# Editing a minibinder against FAD:protein FMN transferase

The binder covers the edge of a β-sheet, a neighboring helix and nearby loops on FAD:protein FMN transferase from Gammaproteobacteria. This 63-residue minibinder lays its third strand along the sheet and its second helix against the target's helix.

Target sequence: MQGNNLIKDIPDLYVDLSSIAKGFGVDVVADYFEQLGVADYLVEVGGEIRLKGKNVEGVPWRIAIEKPTEDGSRAIQEVIEPGNMAVATSGDYRNYFEQDGVRYSHLINPKTGKPIANHVVSVTVLNPSCMTADALATAFSVMGEEKAIALANKEKLAVLLIVKTEQGFKEYPSDVFVPYMKQK

Starting binder: RAVAEIRGDEVIFTLYDDDDDDDEPIGVVRLRVDPRNPNRERFRDPEYAGELADRIAELFRLV

Folding the sequences together gives this model.
Amino acid sequence: MQGNNLIKDIPDLYVDLSSIAKGFGVDVVADYFEQLGVADYLVEVGGEIRLKGKNVEGVPWRIAIEKPTEDGSRAIQEVIEPGNMAVATSGDYRNYFEQDGVRYSHLINPKTGKPIANHVVSVTVLNPSCMTADALATAFSVMGEEKAIALANKEKLAVLLIVKTEQGFKEYPSDVFVPYMKQK
Amino acid sequence: RAVAEIRGDEVIFTLYDDDDDDDEPIGVVRLRVDPRNPNRERFRDPEYAGELADRIAELFRLV
């Protein structure tokens, strides 16, 4: 929302808007059930989730946050109870190339016209709106973990970034996200 | 399109992409039917659940 410079005639911007269409669709379906008076639901499309209330067992919904592995498989990193929230994830751990030992994503930095050269492999965002969470997850994935966490803490946004390092995958949660990681 | 399944106190809608040849689900909607609210008993009606599935599919495709 605050990236007005990203609205200009850039093909990457169009792709980014298409990627948040799932979050908007999730919100539309969830809002429809709100209008019908449904108090307990989970809506998931393409990995974008919005949920409210309790599951059939009478307990809050639980969401598994997956971690990438070196062979491209997925494992459970965290299990959280978001409450009445949307959960959006952006991940690019399978769609990149290497050049001169540097790993590049297929995403293009709109300011430089060059591929994004960072090690962020996934971003998870919690937000009451799935469209907003979806948009934020995409934006944070291109910023890199240092800038993303600084902004998320300034704006009090719940964000978790997973970064590939030489020592493996490392988690970077924002201050607001930390309590969700300790729920059991 | 969407397919409804009724499992006791839960109704599950599985979403599919009409253009997807491998017929893998693209999403799911899960509703908990509150047994204390009799106005929600109609969610257990297979005909009504089917109508909801059609509406969900239409809502998502309009986005």

All structures and binding effects described here come from prediction, not from laboratory measurement. Edits always refer to the binder, and each design is compared with the working design, the best one so far.

## 1. F60L

Binder Phe60, on the second helix, rests against target Gly25 and Val45. Does F60L make the binder stickier?

Yes, it is predicted to be stickier, and this becomes the working design. Leucine keeps both contacts and adds target Val29, while binder Leu52 gains target Phe33. The smaller side chain probably lets the helices settle together.

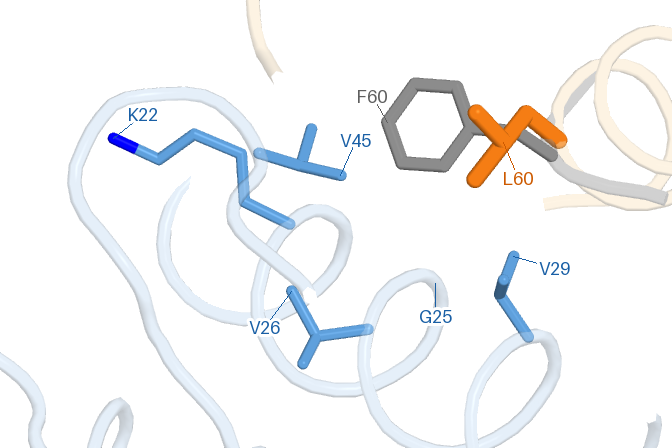
F60L near target Gly25, Val29 and Val45, with the old side chain gray, the new one orange and target residues blue. Here and below, any dashes link polar atoms that lie close in one sampled model; the text goes by what most predictions agree on, which may be fewer bonds.

## 2. R36D/N39D/L52V

Binder Leu52 touches target Tyr32 and Phe33; loop residues Arg36 and Asn39 have no lasting contacts. Is R36D/N39D/L52V at least as good as the working design?

Yes, it matches it in predicted binding, but is not adopted. Val52 loses Tyr32, while binder Arg42 gains a hydrogen bond to target Leu36's backbone, perhaps compensating.

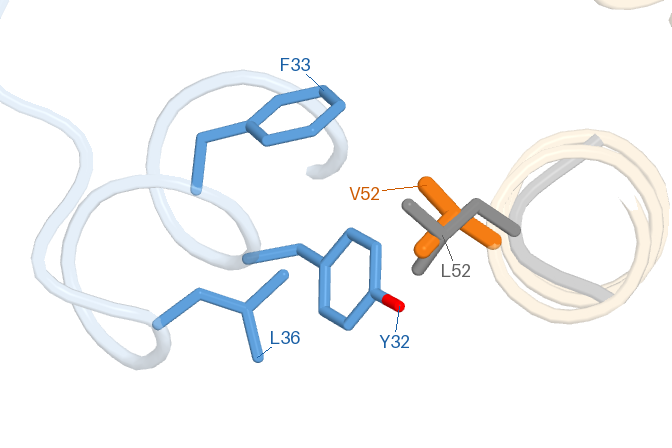
L52V beside target Tyr32, Phe33 and Leu36.

## 3. P35A/R40Y/E51Q

Binder Pro35, Arg40 and Glu51 make no stable contact with the target. Would P35A/R40Y/E51Q bind more weakly or more strongly?

More strongly, by prediction, and all three edits stay. The new residues also lack stable contacts. Binder Phe13 now reaches target Phe33, but the contacts do not reveal which edit helps.

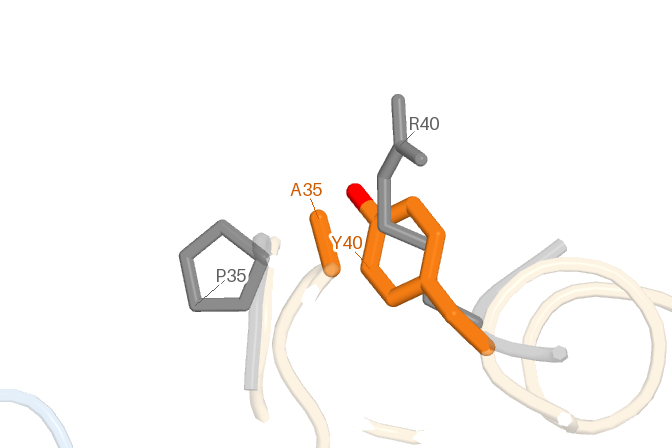
P35A and R40Y, with no target residue close enough to draw.

## 4. F13M/R32F

Binder Phe13 touches target Phe33, and third-strand Arg32 meets target Asp40, Asn55 and Val56. Does F13M/R32F make a stickier binder?

No, it is predicted to be less sticky and is dropped. Both replacements keep the same partners, so the contacts leave the loss unexplained.

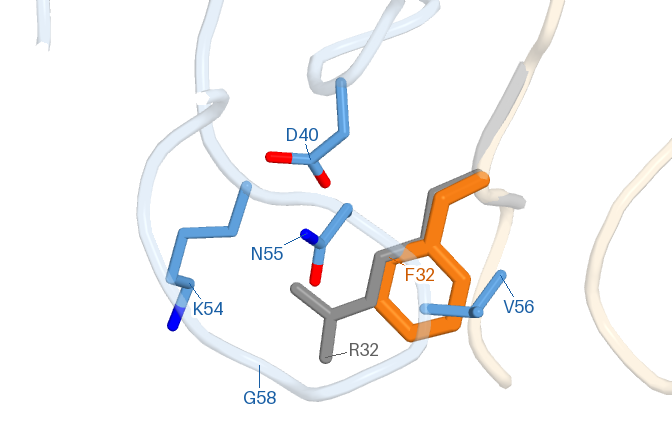
R32F near target Asp40, Asn55 and Val56.

## 5. R30K/I56V

Binder Arg30 pairs with target Leu42's backbone and leans on Trp61; binder Ile56 meets target Val29 and Phe33. Does R30K/I56V measure up to the working design?

Yes, predicted binding is level, and the working design stands. These conservative replacements preserve the contacts, which probably explains the tie.

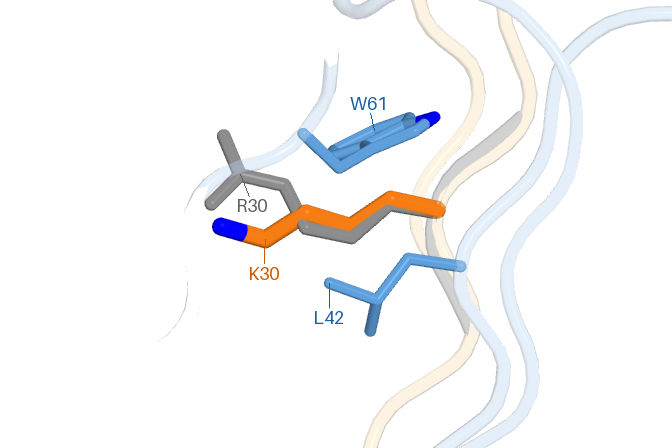
R30K beside target Leu42 and Trp61.

## 6. E10D/L60I

Binder Glu10, on the second strand, touches target Val56, while Leu60 sits among target Gly25, Val29 and Val45. Would binding with E10D/L60I be weaker or stronger?

Weaker, the model suggests, so neither edit stays. Asp10 retains Val56, but Ile60 loses Val45. Isoleucine branches nearer the backbone and may fit less well, though its effect is not isolated.

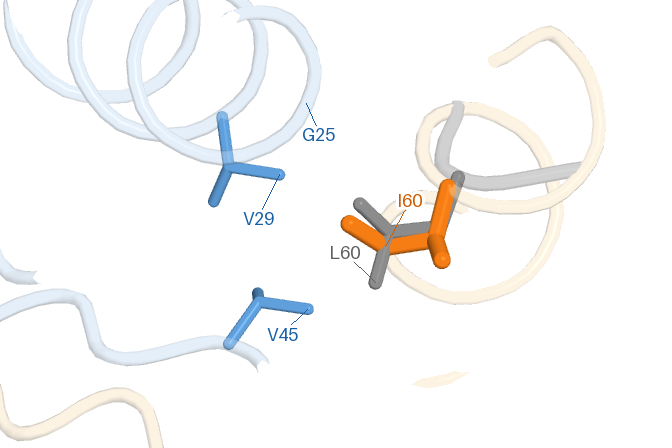
L60I among target Gly25, Val29 and Val45.

## 7. V28R/F43H/L60M

Binder Val28 pairs with target Glu44, first-helix Phe43 covers target Leu36 and Val38, and Leu60 occupies the same hollow. Does V28R/F43H/L60M improve the grip?

No, the predicted grip loosens, and the edits are discarded. Arg28 keeps the pairing and Met60 keeps leucine's partners, but His43 only grazes Val38. Binder Phe13 and Leu31 also lose contacts, so poorer hydrophobic coverage is a plausible cause.

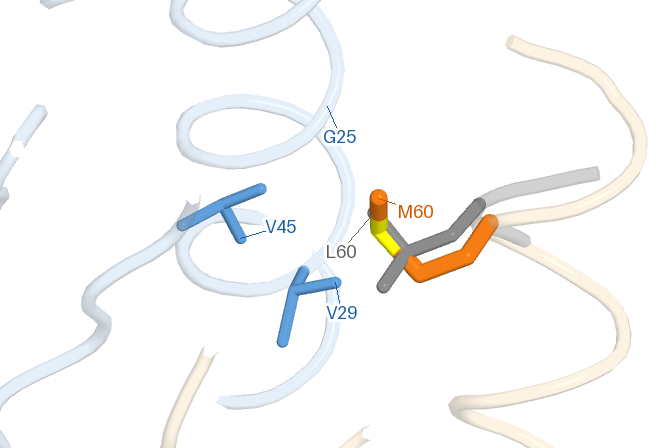
L60M among target Gly25, Val29 and Val45.

## 8. E10Q/F43I/L60Y

Binder Glu10 again starts against target Val56, Phe43 against Leu36 and Val38, and Leu60 against Gly25, Val29 and Val45. Would E10Q/F43I/L60Y weaken or strengthen binding?

It most likely weakens it, by prediction, and is set aside. Gln10 keeps its partner, Ile43 hardly reaches Val38, and Tyr60 retains only Val45. Tyrosine may be too bulky here, though Ile43 could share the blame.

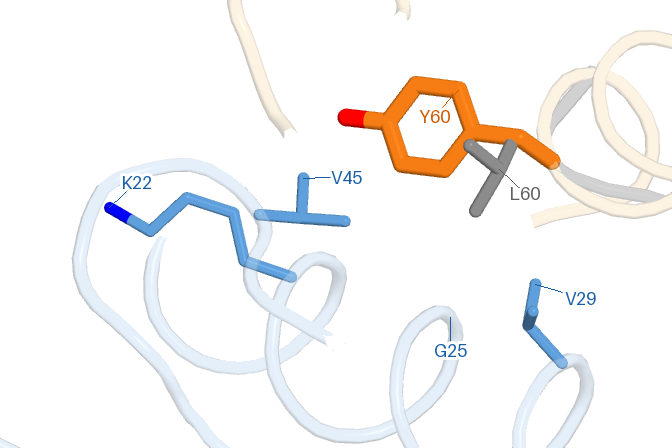
L60Y near target Gly25, Val29 and Val45.

## 9. L59F

Binder Leu59, on the second helix, lies against target Val28, Val29 and Tyr32. Does L59F make the binder stickier?

Yes, the model finds it stickier, and the edit stays. The partners are unchanged, but the broader ring probably covers the valines and tyrosine more fully.

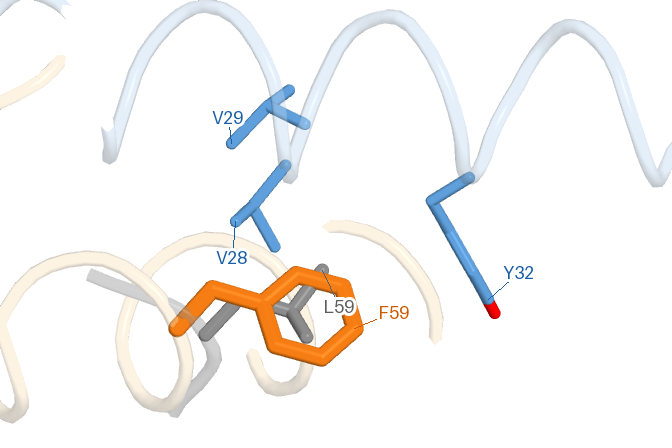
L59F against target Val28, Val29 and Tyr32.

## 10. I26V/A49V

Binder Ile26 shares a backbone hydrogen bond with target Gly46; second-helix Ala49 has no lasting contact. Does I26V/A49V clear the bar set by the working design?

Yes, it surpasses it in predicted binding, and both edits stay. Val26 keeps the bond, Val49 remains off the interface, and binder Val33 gains target Val38. The benefit may come indirectly, through the binder's own packing.

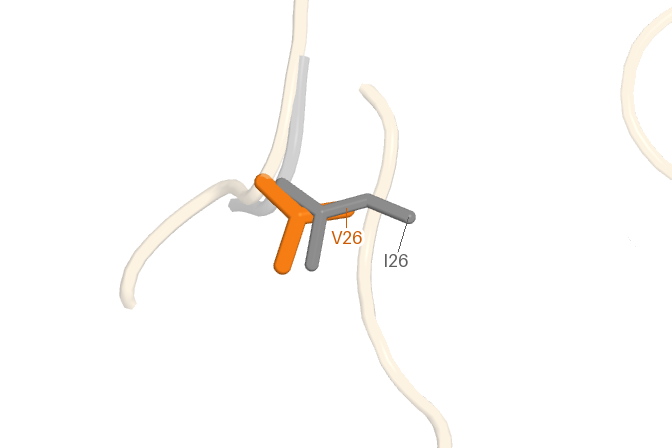
I26V, with no target residue near enough to show.

## 11. R1G/D19A/R32T

Binder Arg32 forms a backbone bond and a salt bridge with target Asp40, and hydrogen-bonds to the backbones of Lys54 and Asn55. Binder Arg1 and Asp19 lack stable contacts. Would R1G/D19A/R32T bind more loosely or more tightly?

More tightly, by prediction, and all three carry forward. Thr32 gives up the salt bridge, keeps the pairing and bonds to the backbones of target Lys54 and Val56. Threonine suits strands, which may help, but the other edits could contribute.

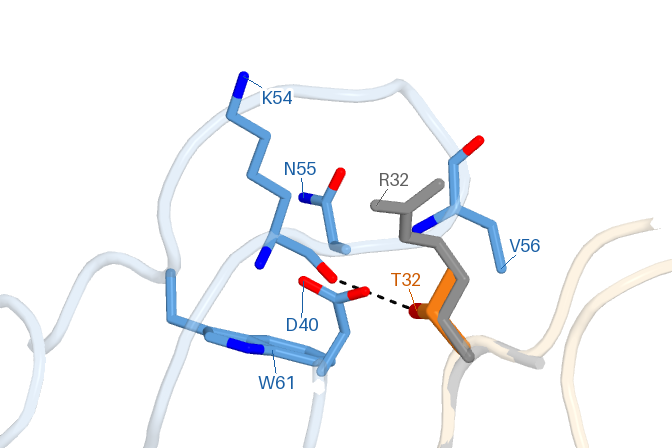
R32T near target Asp40, Lys54, Asn55 and Val56.

## 12. N39T

Binder Asn39 hydrogen-bonds from its loop to target Leu36's backbone. Does N39T add stickiness?

No, it is predicted to be about equally sticky, so asparagine stays. Threonine trades the bond for contact with target Gly37, apparently an even exchange.

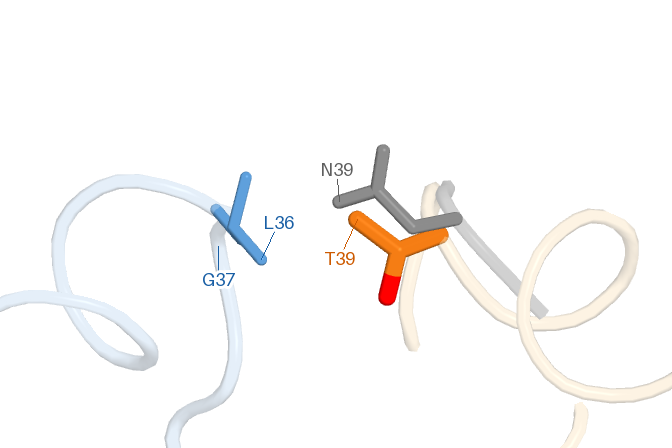
N39T beside target Leu36 and Gly37.

## 13. F13S/L31D/R55L

Binder Phe13 and Leu31 both touch target Phe33, with Leu31 also reaching Val38; binder Arg55 lies against target Tyr32. Does F13S/L31D/R55L hold its own against the working design?

No, its predicted binding falls far short, and it is rejected. The model cannot place this binder reliably, so its contacts are unknown. Removing a ring and putting a charge against a hydrophobic patch probably disrupts the interface or the fold.

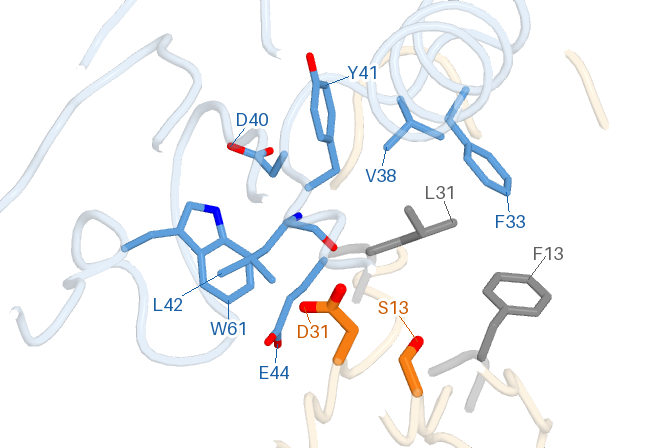
L31D and F13S laid onto the earlier design's pose, near target Phe33, Val38 and Tyr41.

## 14. T32R/R55E/F59L

Binder Thr32 holds target Asp40 and the Lys54–Val56 loop. Binder Arg55 and Phe59 share target Tyr32, with Phe59 also covering Val28 and Val29. Would T32R/R55E/F59L be weaker or stronger?

Probably neither: predicted binding is roughly equal, and nothing is adopted. Arg32 restores the salt bridge, Glu55 keeps Tyr32, and Leu59 loses Val29. Since phenylalanine helps on its own in design 9, the other edits may offset its removal.

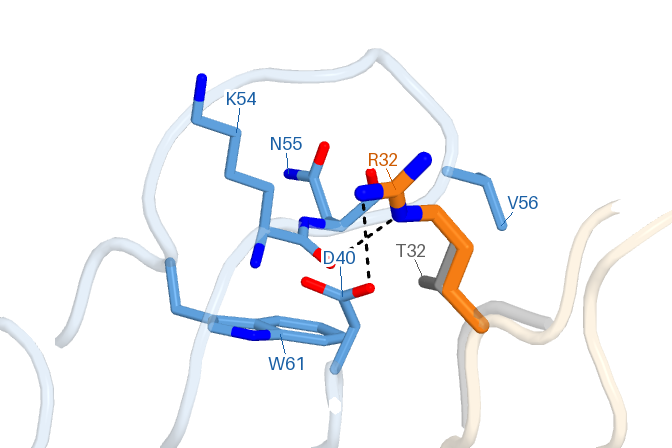
T32R near target Asp40, Lys54, Asn55 and Val56.

## 15. E10L/Y48F

Binder Glu10 touches target Val56, and second-helix Tyr48 just brushes target Leu36. Does E10L/Y48F make the binder stickier?

No, modelled binding is about the same, and the working design remains. Leu10 keeps Val56 and Phe48 has no stable contact, suggesting that both positions are peripheral.

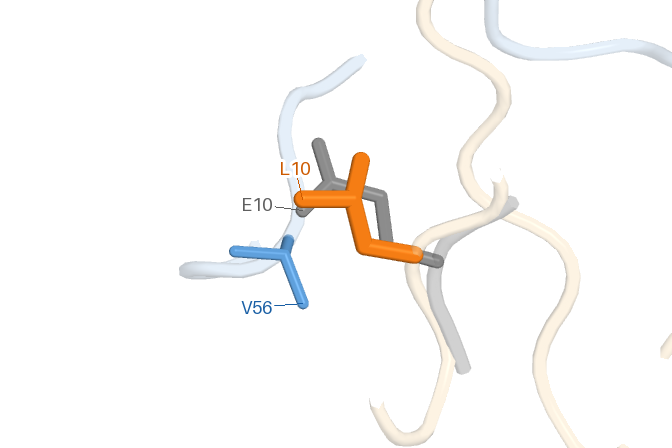
E10L beside target Val56.

## 16. R42K/F43L/F59H

Binder Phe43 now covers target Phe33 and Val38, and Phe59 spans target Val28, Val29 and Tyr32. Binder Arg42 has no regular partner. Does R42K/F43L/F59H meet the working design's standard?

No, it falls short in predicted binding and is dropped. Lys42 stays unengaged, Leu43 merely skims Val38, and His59 retains only Val28. Losing both phenyl rings probably leaves hydrophobic surface uncovered.

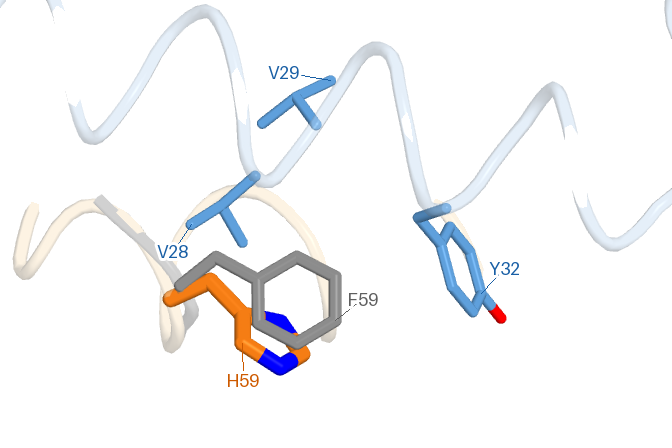
F59H near target Val28, Val29 and Tyr32.

## 17. R30K/L31Q/V63A

Binder Arg30 meets target Leu42 and Trp61, Leu31 meets target Phe33 and Val38, and terminal Val63 meets target Ala21. Would R30K/L31Q/V63A bind more weakly or more strongly?

More weakly, the model predicts, so it is not kept. Lys30 preserves its contacts, Gln31 loses Phe33, and Ala63 loses Ala21. With lysine tolerated in design 5, polar glutamine on the hydrophobic patch is the likeliest cause.

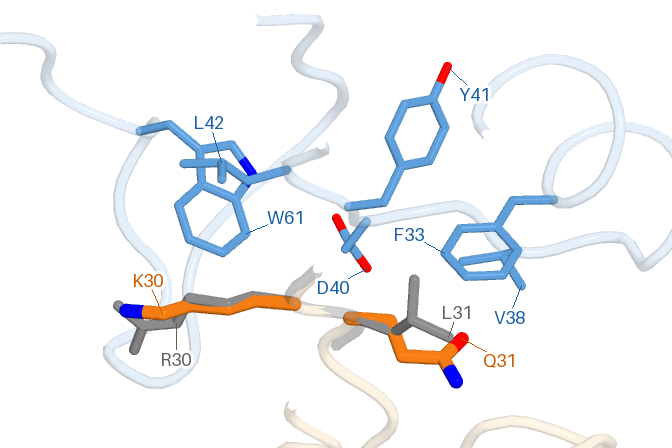
R30K and L31Q near target Phe33, Val38, Leu42 and Trp61.

## 18. V26S/V63T

Binder Val26 pairs with target Gly46, and Val63 touches target Ala21. Does V26S/V63T make the binder stickier?

No, predicted stickiness is similar, and both valines stay. Ser26 keeps the backbone bond, while Thr63 lets go of Ala21, which seems to matter little.

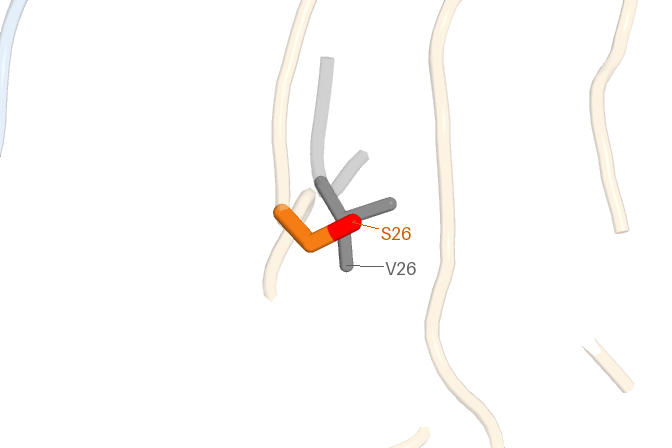
V26S, with no target residue close enough to draw.

## What this target wants

The best overall is design 11, carrying R1G/D19A/I26V/R32T/P35A/R40Y/A49V/E51Q/L59F/F60L. It is predicted to bind far better than the starting binder, with a confidently modelled interface.

Final binder: GAVAEIRGDEVIFTLYDDADDDDEPVGVVRLTVDARNPNYERFRDPEYVGQLADRIAEFLRLV

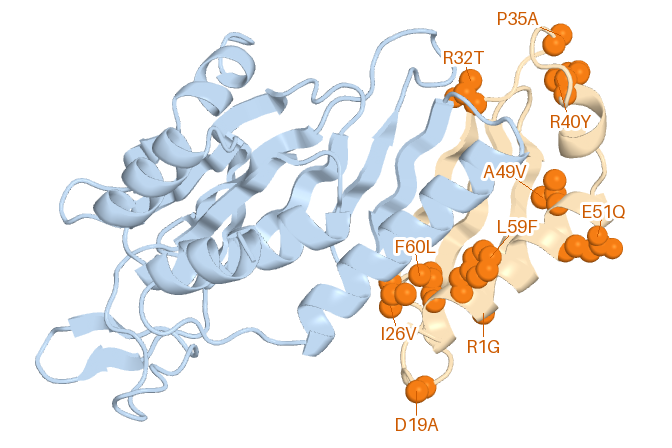
The final complex, with the target pale blue, the binder pale orange and side chains that differ from the start as orange spheres.

The predictions favor a binder strand whose positions 26, 28, 30 and 32 pair with the backbones of target Gly46, Glu44, Leu42 and Asp40. Arginine or lysine at 30 suits target Trp61, while threonine or arginine at 32 can hydrogen-bond to the adjoining target loop.

They also favor hydrophobic cover around target Phe33 and Val38, supplied by binder Phe13, Val29, Leu31, Phe43 and Ile56. On the binder's second helix, single edits support phenylalanine at 59, against target Tyr32, and leucine at 60, against target Gly25, Val29 and Val45.

The predictions argue against aromatic rings at binder position 60 and, on the less certain evidence of combined edits, against polar residues at 31 or 59 and smaller replacements for Phe13 or Phe43.